The target was a bacterial DUF4258 domain-containing protein.

Target sequence: MSFREIKWKVIECLKNGNIEFEARREIQLKNLLSTGDISPFEVAALIGRASGDNHQVRPHHFDSSIDVHIITVMRAGTEWYIKWYFTDPISVFISVHH

Starting antibody Fv, numbered sequentially along each chain: VH: QVQLVQSGAEVKKPGSSVKVSCKASGGTYEFYLISWVRQAPGQGLEWMGWILPSFGSTNYAQKFQGRVIITADESSNTAYMELNSLKSEDTAVYYCAKTNVGSGFDEDPKNIWGMDIWGQGTMVTVSS VL: DIVLTQTPLSLPVSLGDQASISCRSSQSLLRSNRKYFFHWYLQKPGQSPKLLIYKTSNRYSGVPDRFSGSGSGTDFTLKISRVEAEDLGVYFCSQTTLAFKATFGAGTKLELK

Co-folded model of the target and the binder:
Amino acid sequence: MSFREIKWKVIECLKNGNIEFEARREIQLKNLLSTGDISPFEVAALIGRASGDNHQVRPHHFDSSIDVHIITVMRAGTEWYIKWYFTDPISVFISVHH
Amino acid sequence: QVQLVQSGAEVKKPGSSVKVSCKASGGTYEFYLISWVRQAPGQGLEWMGWILPSFGSTNYAQKFQGRVIITADESSNTAYMELNSLKSEDTAVYYCAKTNVGSGFDEDPKNIWGMDIWGQGTMVTVSS
Amino acid sequence: DIVLTQTPLSLPVSLGDQASISCRSSQSLLRSNRKYFFHWYLQKPGQSPKLLIYKTSNRYSGVPDRFSGSGSGTDFTLKISRVEAEDLGVYFCSQTTLAFKATFGAGTKLELK
């Protein structure tokens, strides 16, 4: 999939509420989407600002057949980190924080 | 602080369409939903759908899918709900309501997730 | 669609009474973050609905502390510790759990005996 297609797919999941959250204890990272402090629409807007230069793909820690998507994006002087993977028709969010 | 002001009452014949407006004033957030909720006389509340004006994204209740069109004009801060193929059972008060989904970037995030501001309602009567 | 069932549908009271309204969801509203997008509205006669309680237990701005909300999973409750005349009207429970798609309970009419 191209980055444009990956971006469209995750944004559609966010808009439609087809999202879940991964419970992880190994990383001391916040998931502000899972707490409800940031809305799915705000996350979609962050991802919409990202370019392919800000996108990485890494194998999932526990299942190397799953691609984890990682985006860094600046908004108003703040850098946001967003990590997710697909389990169609769902996007599973690992991290949403700054 | 935000107020939602709706267009006036309408009387329609079966098979026609109605388009109700909802103008936001007093300041708006970049990320807010406008929902449309109707209430038939003596009945409860029925959600019809929402629009996120900043994206132009919509979501419709399955019952209304194919009959309702929700739009927005950001330049006038106005949302519209059009209901087609009207039947007598569509006689109701139609409300617009706002949900703030954009406080996640604020210093003190206060996403409420409920409809905190409601319009005054628009009576639509469908009669032969 | 998530169906919300309110009980009772009519609640006659005297002023100063305690009142309790129940709402049951057809499926669990539990999210991974343990937050419930479950809300209560009050509609007074001739008025638009007004938000009363959001996210299960949070009072909206200007709502008196005699109102309290609680619940989890499928079972949610609104309580009024001492009913006042301004509290009369129809109470609706609501949820926005999936993609802010709202559903409402049928309503509970709080009225004088």

All structures and outcomes described here were computed, and none was confirmed by experiment.

The first round combined heavy G102L, heavy S103D and light A99G, and computed binding went down sharply. In the starting design, which remained the baseline, heavy S103 made a backbone hydrogen bond to target E42, while the other two residues only grazed the target. The variant could not be placed reliably. An aspartate beside target E42 may have been repelled, although its effect could not be separated from those of the other replacements.

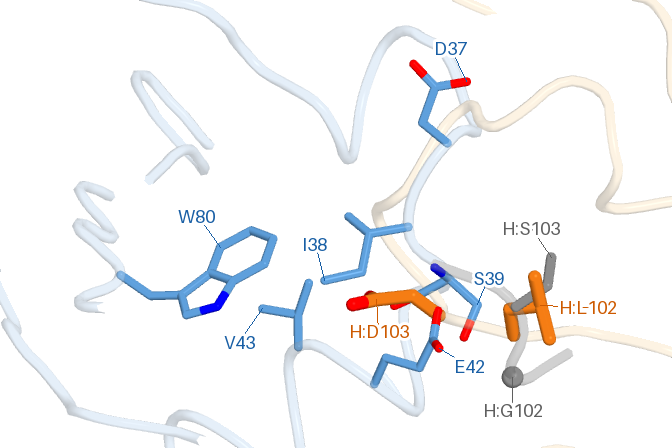
Heavy S103D and G102L are overlaid on the earlier pose near target S39 and E42, with old side chains in gray, new ones in orange and target residues in blue. Dashes in these pictures mark polar contacts in a single prediction; some don't hold up in repeat predictions, and the text doesn't count them.

Light F38L, tried alone in the second round, gave a large predicted loss. This CDR-L1 phenylalanine had no consistent contact with the target, yet the leucine variant had no dependable binding mode. The contacts did not explain the result, though the ring may have supported the antibody's own loops.

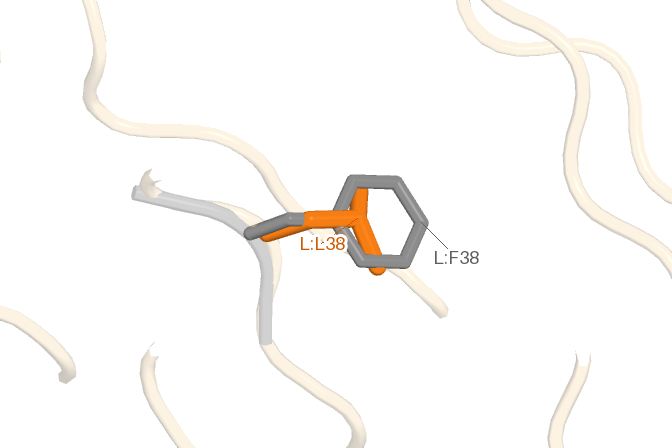
Light F38L is overlaid on the earlier pose, with no target residue near enough to draw.

In the third round, heavy S57G, heavy F105I and light N33D produced a far poorer predicted binder, with no trustworthy pose. Heavy S57 had formed a hydrogen bond to target K15, and light N33 had brushed target S34 and T35. Heavy F105, in CDR-H3, had rested against target I38, E42, L46, R75 and W80. A branched isoleucine might cover that surface less well than a flat ring, but any of the three changes could have contributed.

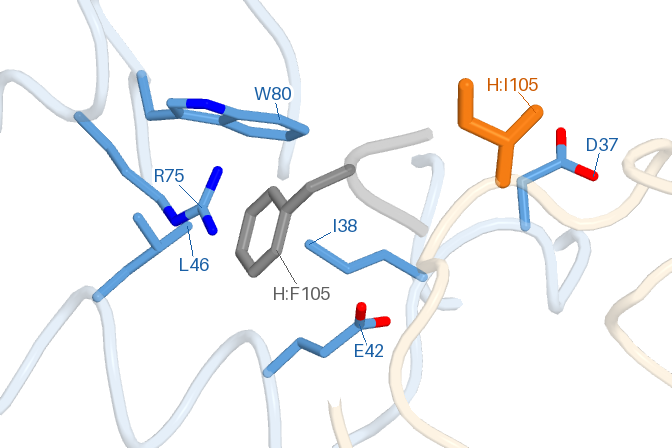
Heavy F105I is superimposed on the earlier pose among target I38, E42, L46, R75 and W80.

Heavy F31R, L52I and F55Y together were far inferior by the score in the fourth round. The original residues formed a hydrophobic cover over a target helix: heavy F31 met target F41, E42 and A45, heavy L52 met target F41, and heavy F55 met target A44 and A45 as well as K15. Adding a charge, a different branch point and a hydroxyl plausibly spoiled this fit, although the new complex was too uncertain to show how.

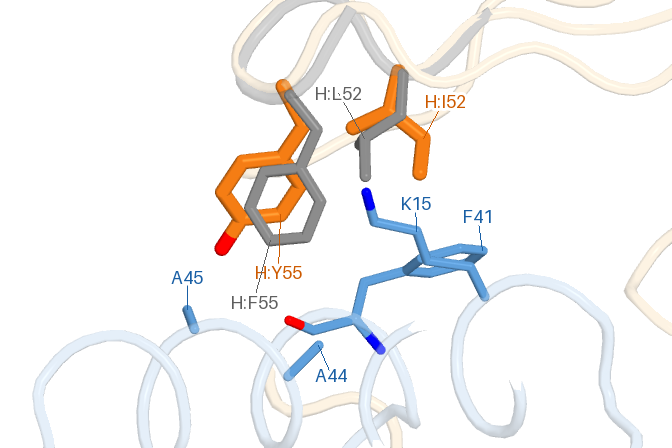
Heavy F55Y and L52I are laid onto the earlier pose beside target K15, F41, A44 and A45.

The fifth round tested heavy F105A alone, and computed binding went down. Alanine kept none of the ring's contacts with the patch around target I38, L46 and W80, and the pose shifted. Heavy G104 lost its backbone hydrogen bond to target E42, while heavy S103 gained a hydrogen bond to that glutamate. The exchange apparently could not make up for the lost packing.

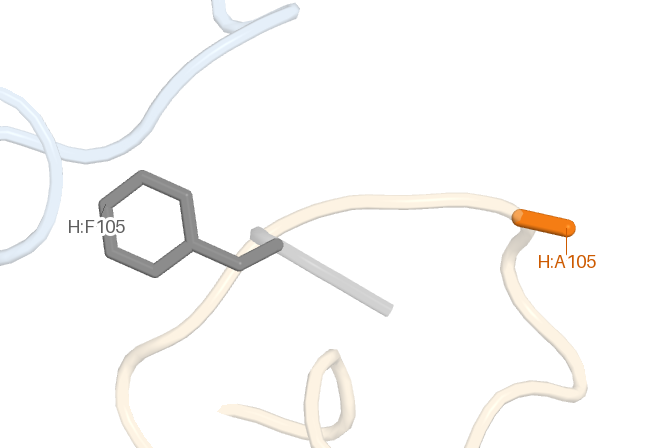
Heavy F105A is shown with the old binder laid onto the new pose and no target residue within drawing range.

Heavy L33E, heavy S57R and light S32I brought a large predicted loss in the sixth round and left the pose unresolved. Heavy L33 had lain against target F41, where a carboxylate would be costly to bury, and an arginine at heavy 57 would bring positive charge toward target K15. Light S32 had touched target F21, where isoleucine would need more room. Each was a possible cause, and none was isolated.

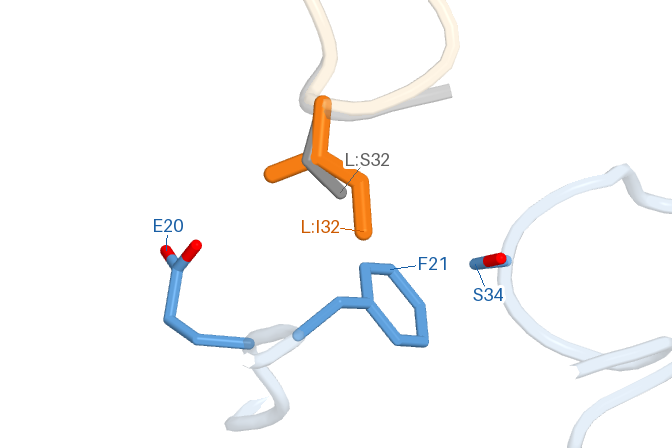
Light S32I is overlaid on the earlier pose near target E20, F21 and S34.

With heavy W113Y in the seventh round, computed binding went up. The CDR-H3 tryptophan had rested on target G36, S39 and P40. Tyrosine gave up the proline contact, kept the other two and added hydrogen bonds to the backbone of target G36 and I38. Loops often leave peptide groups free to pair, which probably explained why a ring bearing a hydroxyl suited this site. The variant became the baseline.

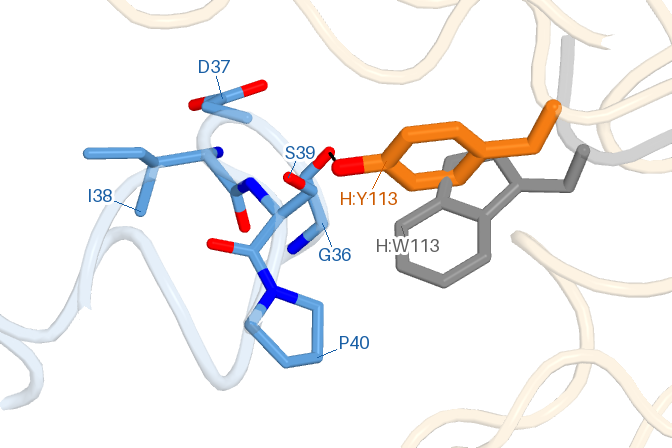
Heavy W113Y is shown beside target G36, D37, I38, S39 and P40.

The eighth round introduced light R34G, which made a much poorer predicted binder. The arginine had no persistent target contact in this baseline, so no lost interaction accounted for the failure to find a reliable pose. Glycine may have made CDR-L1 too flexible.

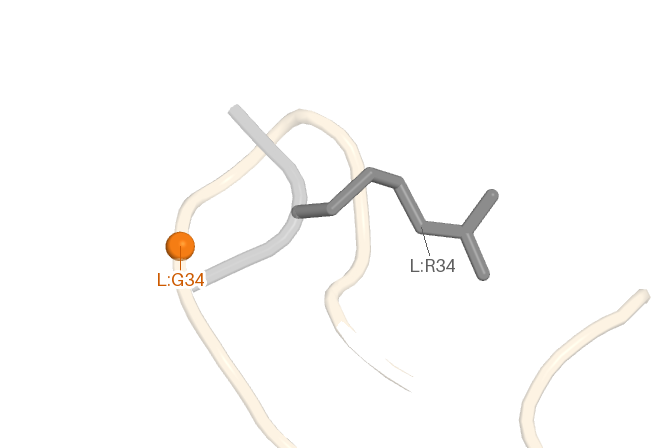
Light R34G is shown with no target residue close enough to appear.

Heavy S57A, in the ninth round, was far inferior by the score, and its placement was uncertain. The serine, hydrogen-bonded to target K15 in the starting design, now only skimmed that lysine. Its hydroxyl may have helped to shape CDR-H2, but so faint a contact did not explain so large an effect.

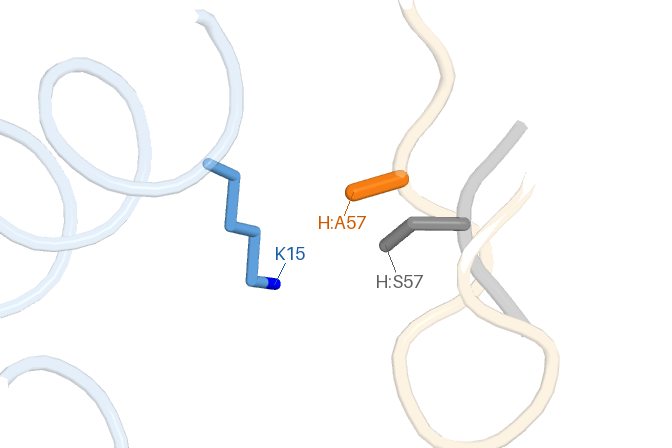
Heavy S57A is shown next to target K15.

The tenth round joined heavy G104A with light T56V and T96A, for a predicted loss. Heavy A104 retained the backbone hydrogen bond to target E42 and added packing against target I38, while heavy P109 lost its contact with target D37. Neither light-chain position engaged the target steadily before or after, so any harm from them was presumably indirect.

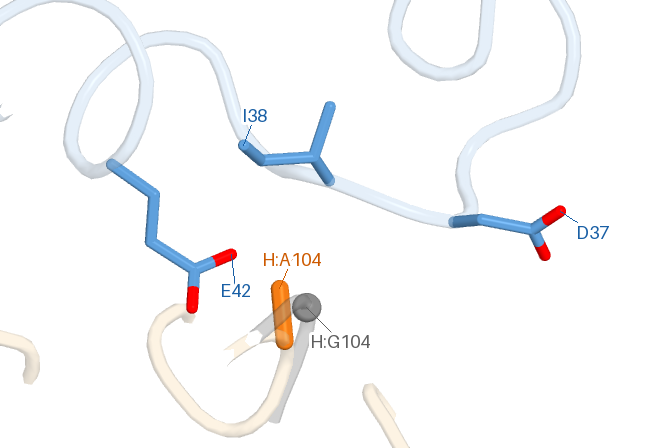
Heavy G104A is shown with target D37, I38 and E42.

Heavy F105W, light Y36D and light L98I sent computed binding steeply down in the eleventh round. All three altered packing residues: heavy F105 lay on the patch around target L46 and W80, light Y36 on target T35, and light L98 on target I19. Tryptophan may have been too bulky, aspartate too short and polar, or isoleucine a poor match in shape. No credible pose emerged to distinguish these possibilities.

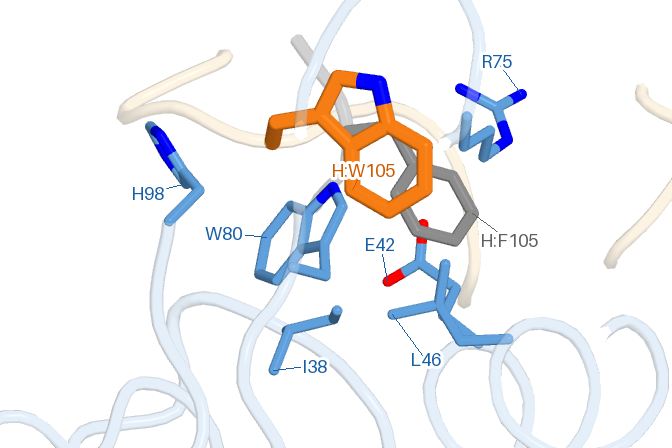
Heavy F105W is superimposed on the earlier pose among target I38, E42, L46, R75 and W80.

In the twelfth round, heavy F105Y alone caused a large predicted loss, with no settled binding mode. The only addition was a hydroxyl, on a ring that had fitted among target I38, E42, L46, R75 and W80. This partly hydrophobic site probably offered it neither room nor a suitable partner. Alanine had cost less on the earlier baseline, suggesting that overfilling the site was worse than leaving it empty.

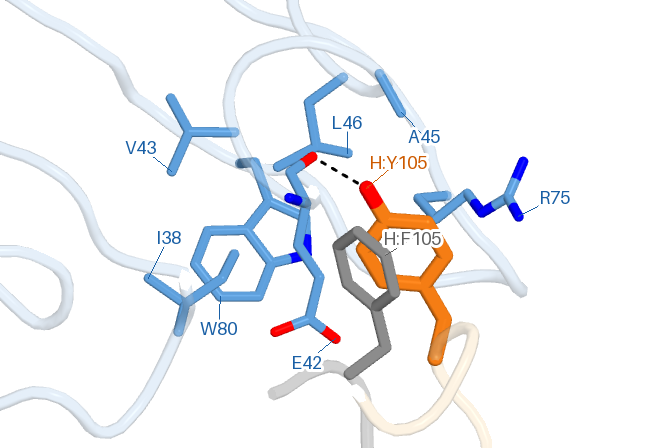
Heavy F105Y is shown among target I38, E42, L46, R75 and W80.

Heavy L33I yielded a far poorer predicted binder in the thirteenth round. The leucine was one of several side chains gathered around target F41, and with its isomer the antibody could not be positioned with confidence. Because size and hydrophobicity were conserved, the position appeared to depend on leucine's shape, a reading also compatible with the earlier variant containing heavy L33E.

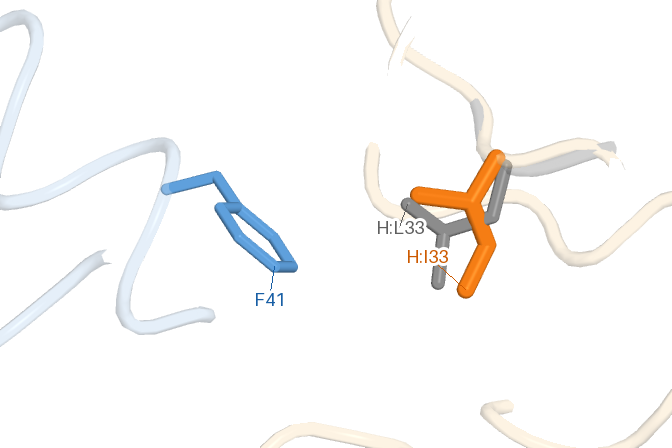
Heavy L33I is laid onto the earlier pose beside target F41.

The fourteenth round combined heavy S103G, light R31E and light K55R, and the result was superior by the score. Light K55 had scarcely reached target G36, whereas arginine packed against it and formed hydrogen bonds to the backbone of target T35 and G36. A guanidinium group is well suited to donating such bonds to exposed loop carbonyls. Heavy G103 preserved the backbone hydrogen bond to target E42, which required no side chain on the binder.

Light E31 gave up the salt bridge that light R31 had made with target E20, but light R34 took over that partner. Light N33 gained a main-chain hydrogen bond with target F21 as light S32 lost its packing there, suggesting that CDR-L1 had resettled against the target strand. At target D37, heavy N111 exchanged a hydrogen bond for packing, and heavy P109 lost contact. No single replacement could be credited, and all three were carried into the new baseline.

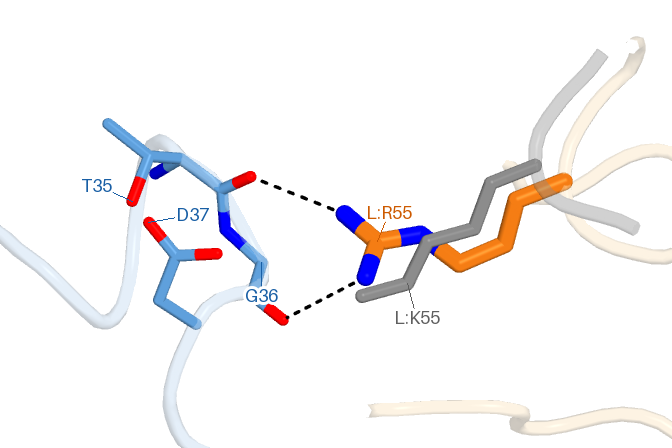
Light K55R is shown beside target T35, G36 and D37.

Heavy D106V, heavy N111K and light R34G followed in the fifteenth round, and computed binding went down. Heavy 106 had no stable target contact in either form, and heavy K111 lay against target D37 as the asparagine had. Light G34, however, could not keep the salt bridge to target E20. The bond between light N33 and target F21 also disappeared, and heavy Y113 lost its packing on target G36 and its hydrogen bond to target I38. A loosened CDR-L1 would fit both rounds containing light R34G, although the heavy-chain changes may have shared the responsibility here.

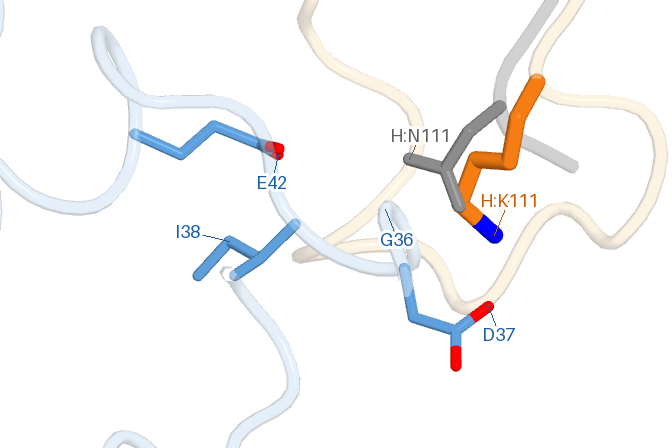
Heavy N111K is shown with target G36, D37, I38 and E42.

Heavy G104A, tested alone in the sixteenth round, left computed binding essentially unchanged. Alanine again kept the backbone hydrogen bond to target E42 and touched target I38. Heavy E30 gained a salt bridge with target R75, while light N33 and R34 lost their bonds to target F21 and E20, respectively. These changes seemed to cancel, and the baseline kept its glycine. The result hinted that the light-chain replacements had mattered in the tenth round, though the baselines differed.

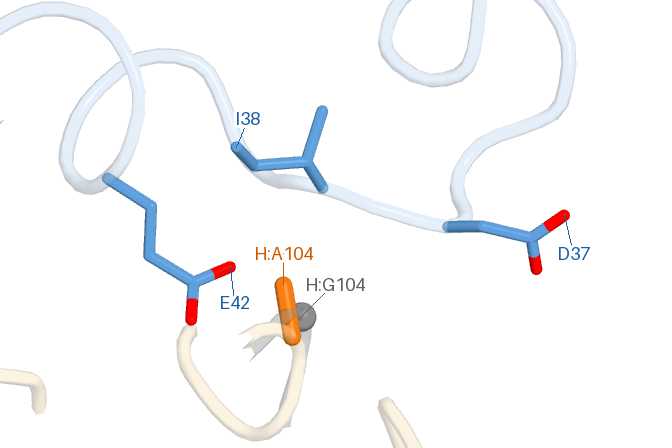
Heavy G104A is shown near target D37, I38 and E42.

In the seventeenth round, heavy L52I, heavy N111D and light L98P proved far inferior by the score and gave no reliable complex. Heavy L52 had contacted target F41, heavy N111 target D37, and light L98 target I19 and F21. Altered branching beside the target ring, repulsion between aspartates and distortion of CDR-L3 by proline were all plausible causes. Heavy L52I had now appeared in two large losses, but never alone.

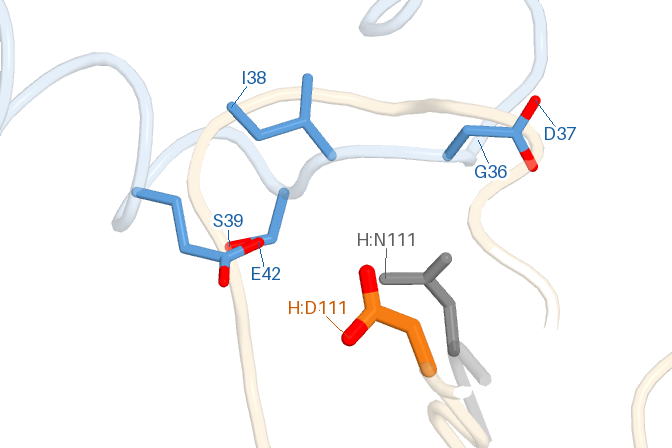
Heavy N111D is overlaid on the earlier pose near target G36, D37, I38, S39 and E42.

Light N33D led to a large predicted loss in the eighteenth round. The asparagine had bonded to target F21 backbone to backbone, which aspartate could in principle also do, yet the variant's pose was indeterminate. A negative charge near target E20 and light E31 may have disfavored this arrangement of the loop. The third round, which included the same replacement, had gone the same way.

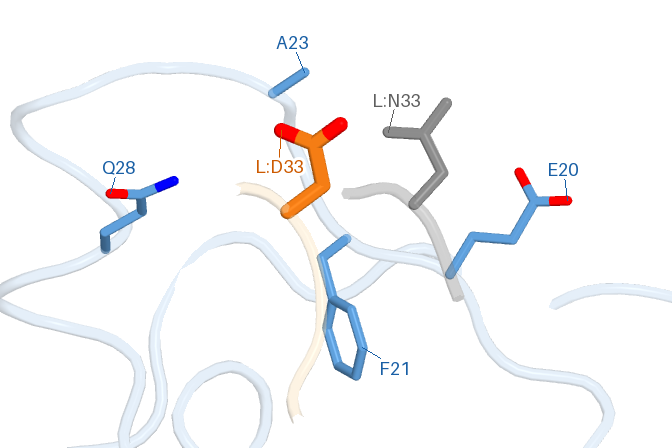
Light N33D is superimposed on the earlier pose near target E20, F21, A23 and Q28.

The best design overall was the baseline from the fourteenth round, carrying heavy S103G, heavy W113Y, light R31E and light K55R. It was a far better predicted binder than the starting antibody, and its interface was modelled with confidence.

Final sequence: VH: QVQLVQSGAEVKKPGSSVKVSCKASGGTYEFYLISWVRQAPGQGLEWMGWILPSFGSTNYAQKFQGRVIITADESSNTAYMELNSLKSEDTAVYYCAKTNVGGGFDEDPKNIYGMDIWGQGTMVTVSS VL: DIVLTQTPLSLPVSLGDQASISCRSSQSLLESNRKYFFHWYLQKPGQSPKLLIYRTSNRYSGVPDRFSGSGSGTDFTLKISRVEAEDLGVYFCSQTTLAFKATFGAGTKLELK

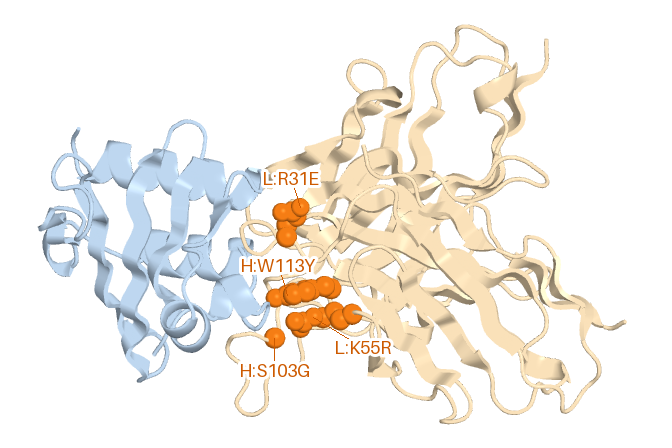
The whole final complex is shown with the target in pale blue, the binder in pale orange and the side chains that differ from the start as orange spheres.

Taken together, the predictions favored a closely fitted hydrophobic surround for target F41 and its helix, supplied by heavy F31, L33, W50, L52, F55 and V101 and light F100. Beside it, the patch around target I38, L46 and W80 preferred phenylalanine at heavy 105, while glycines at heavy 103 and 104 sufficed for backbone bonds to target E42. The target loop from T35 to S39 was best served by side chains able to hydrogen-bond to its backbone: tyrosine at heavy 113 and, less certainly, arginine at light 55. Along the target strand from I19 to F21, the favored design used light L98 for packing, light N33 for a backbone bond and light R34 for a salt bridge.

The predictions argued against shrinking or hydroxylating heavy F105, changing the branching of heavy L33 and placing an acid at light 33. Combined replacements also suggested caution with charges around target F41 and acids near target D37 and E42. Even residues with little or no direct contact, such as heavy S57 and light F38, were best retained, since seemingly conservative replacements there sharply lowered computed binding.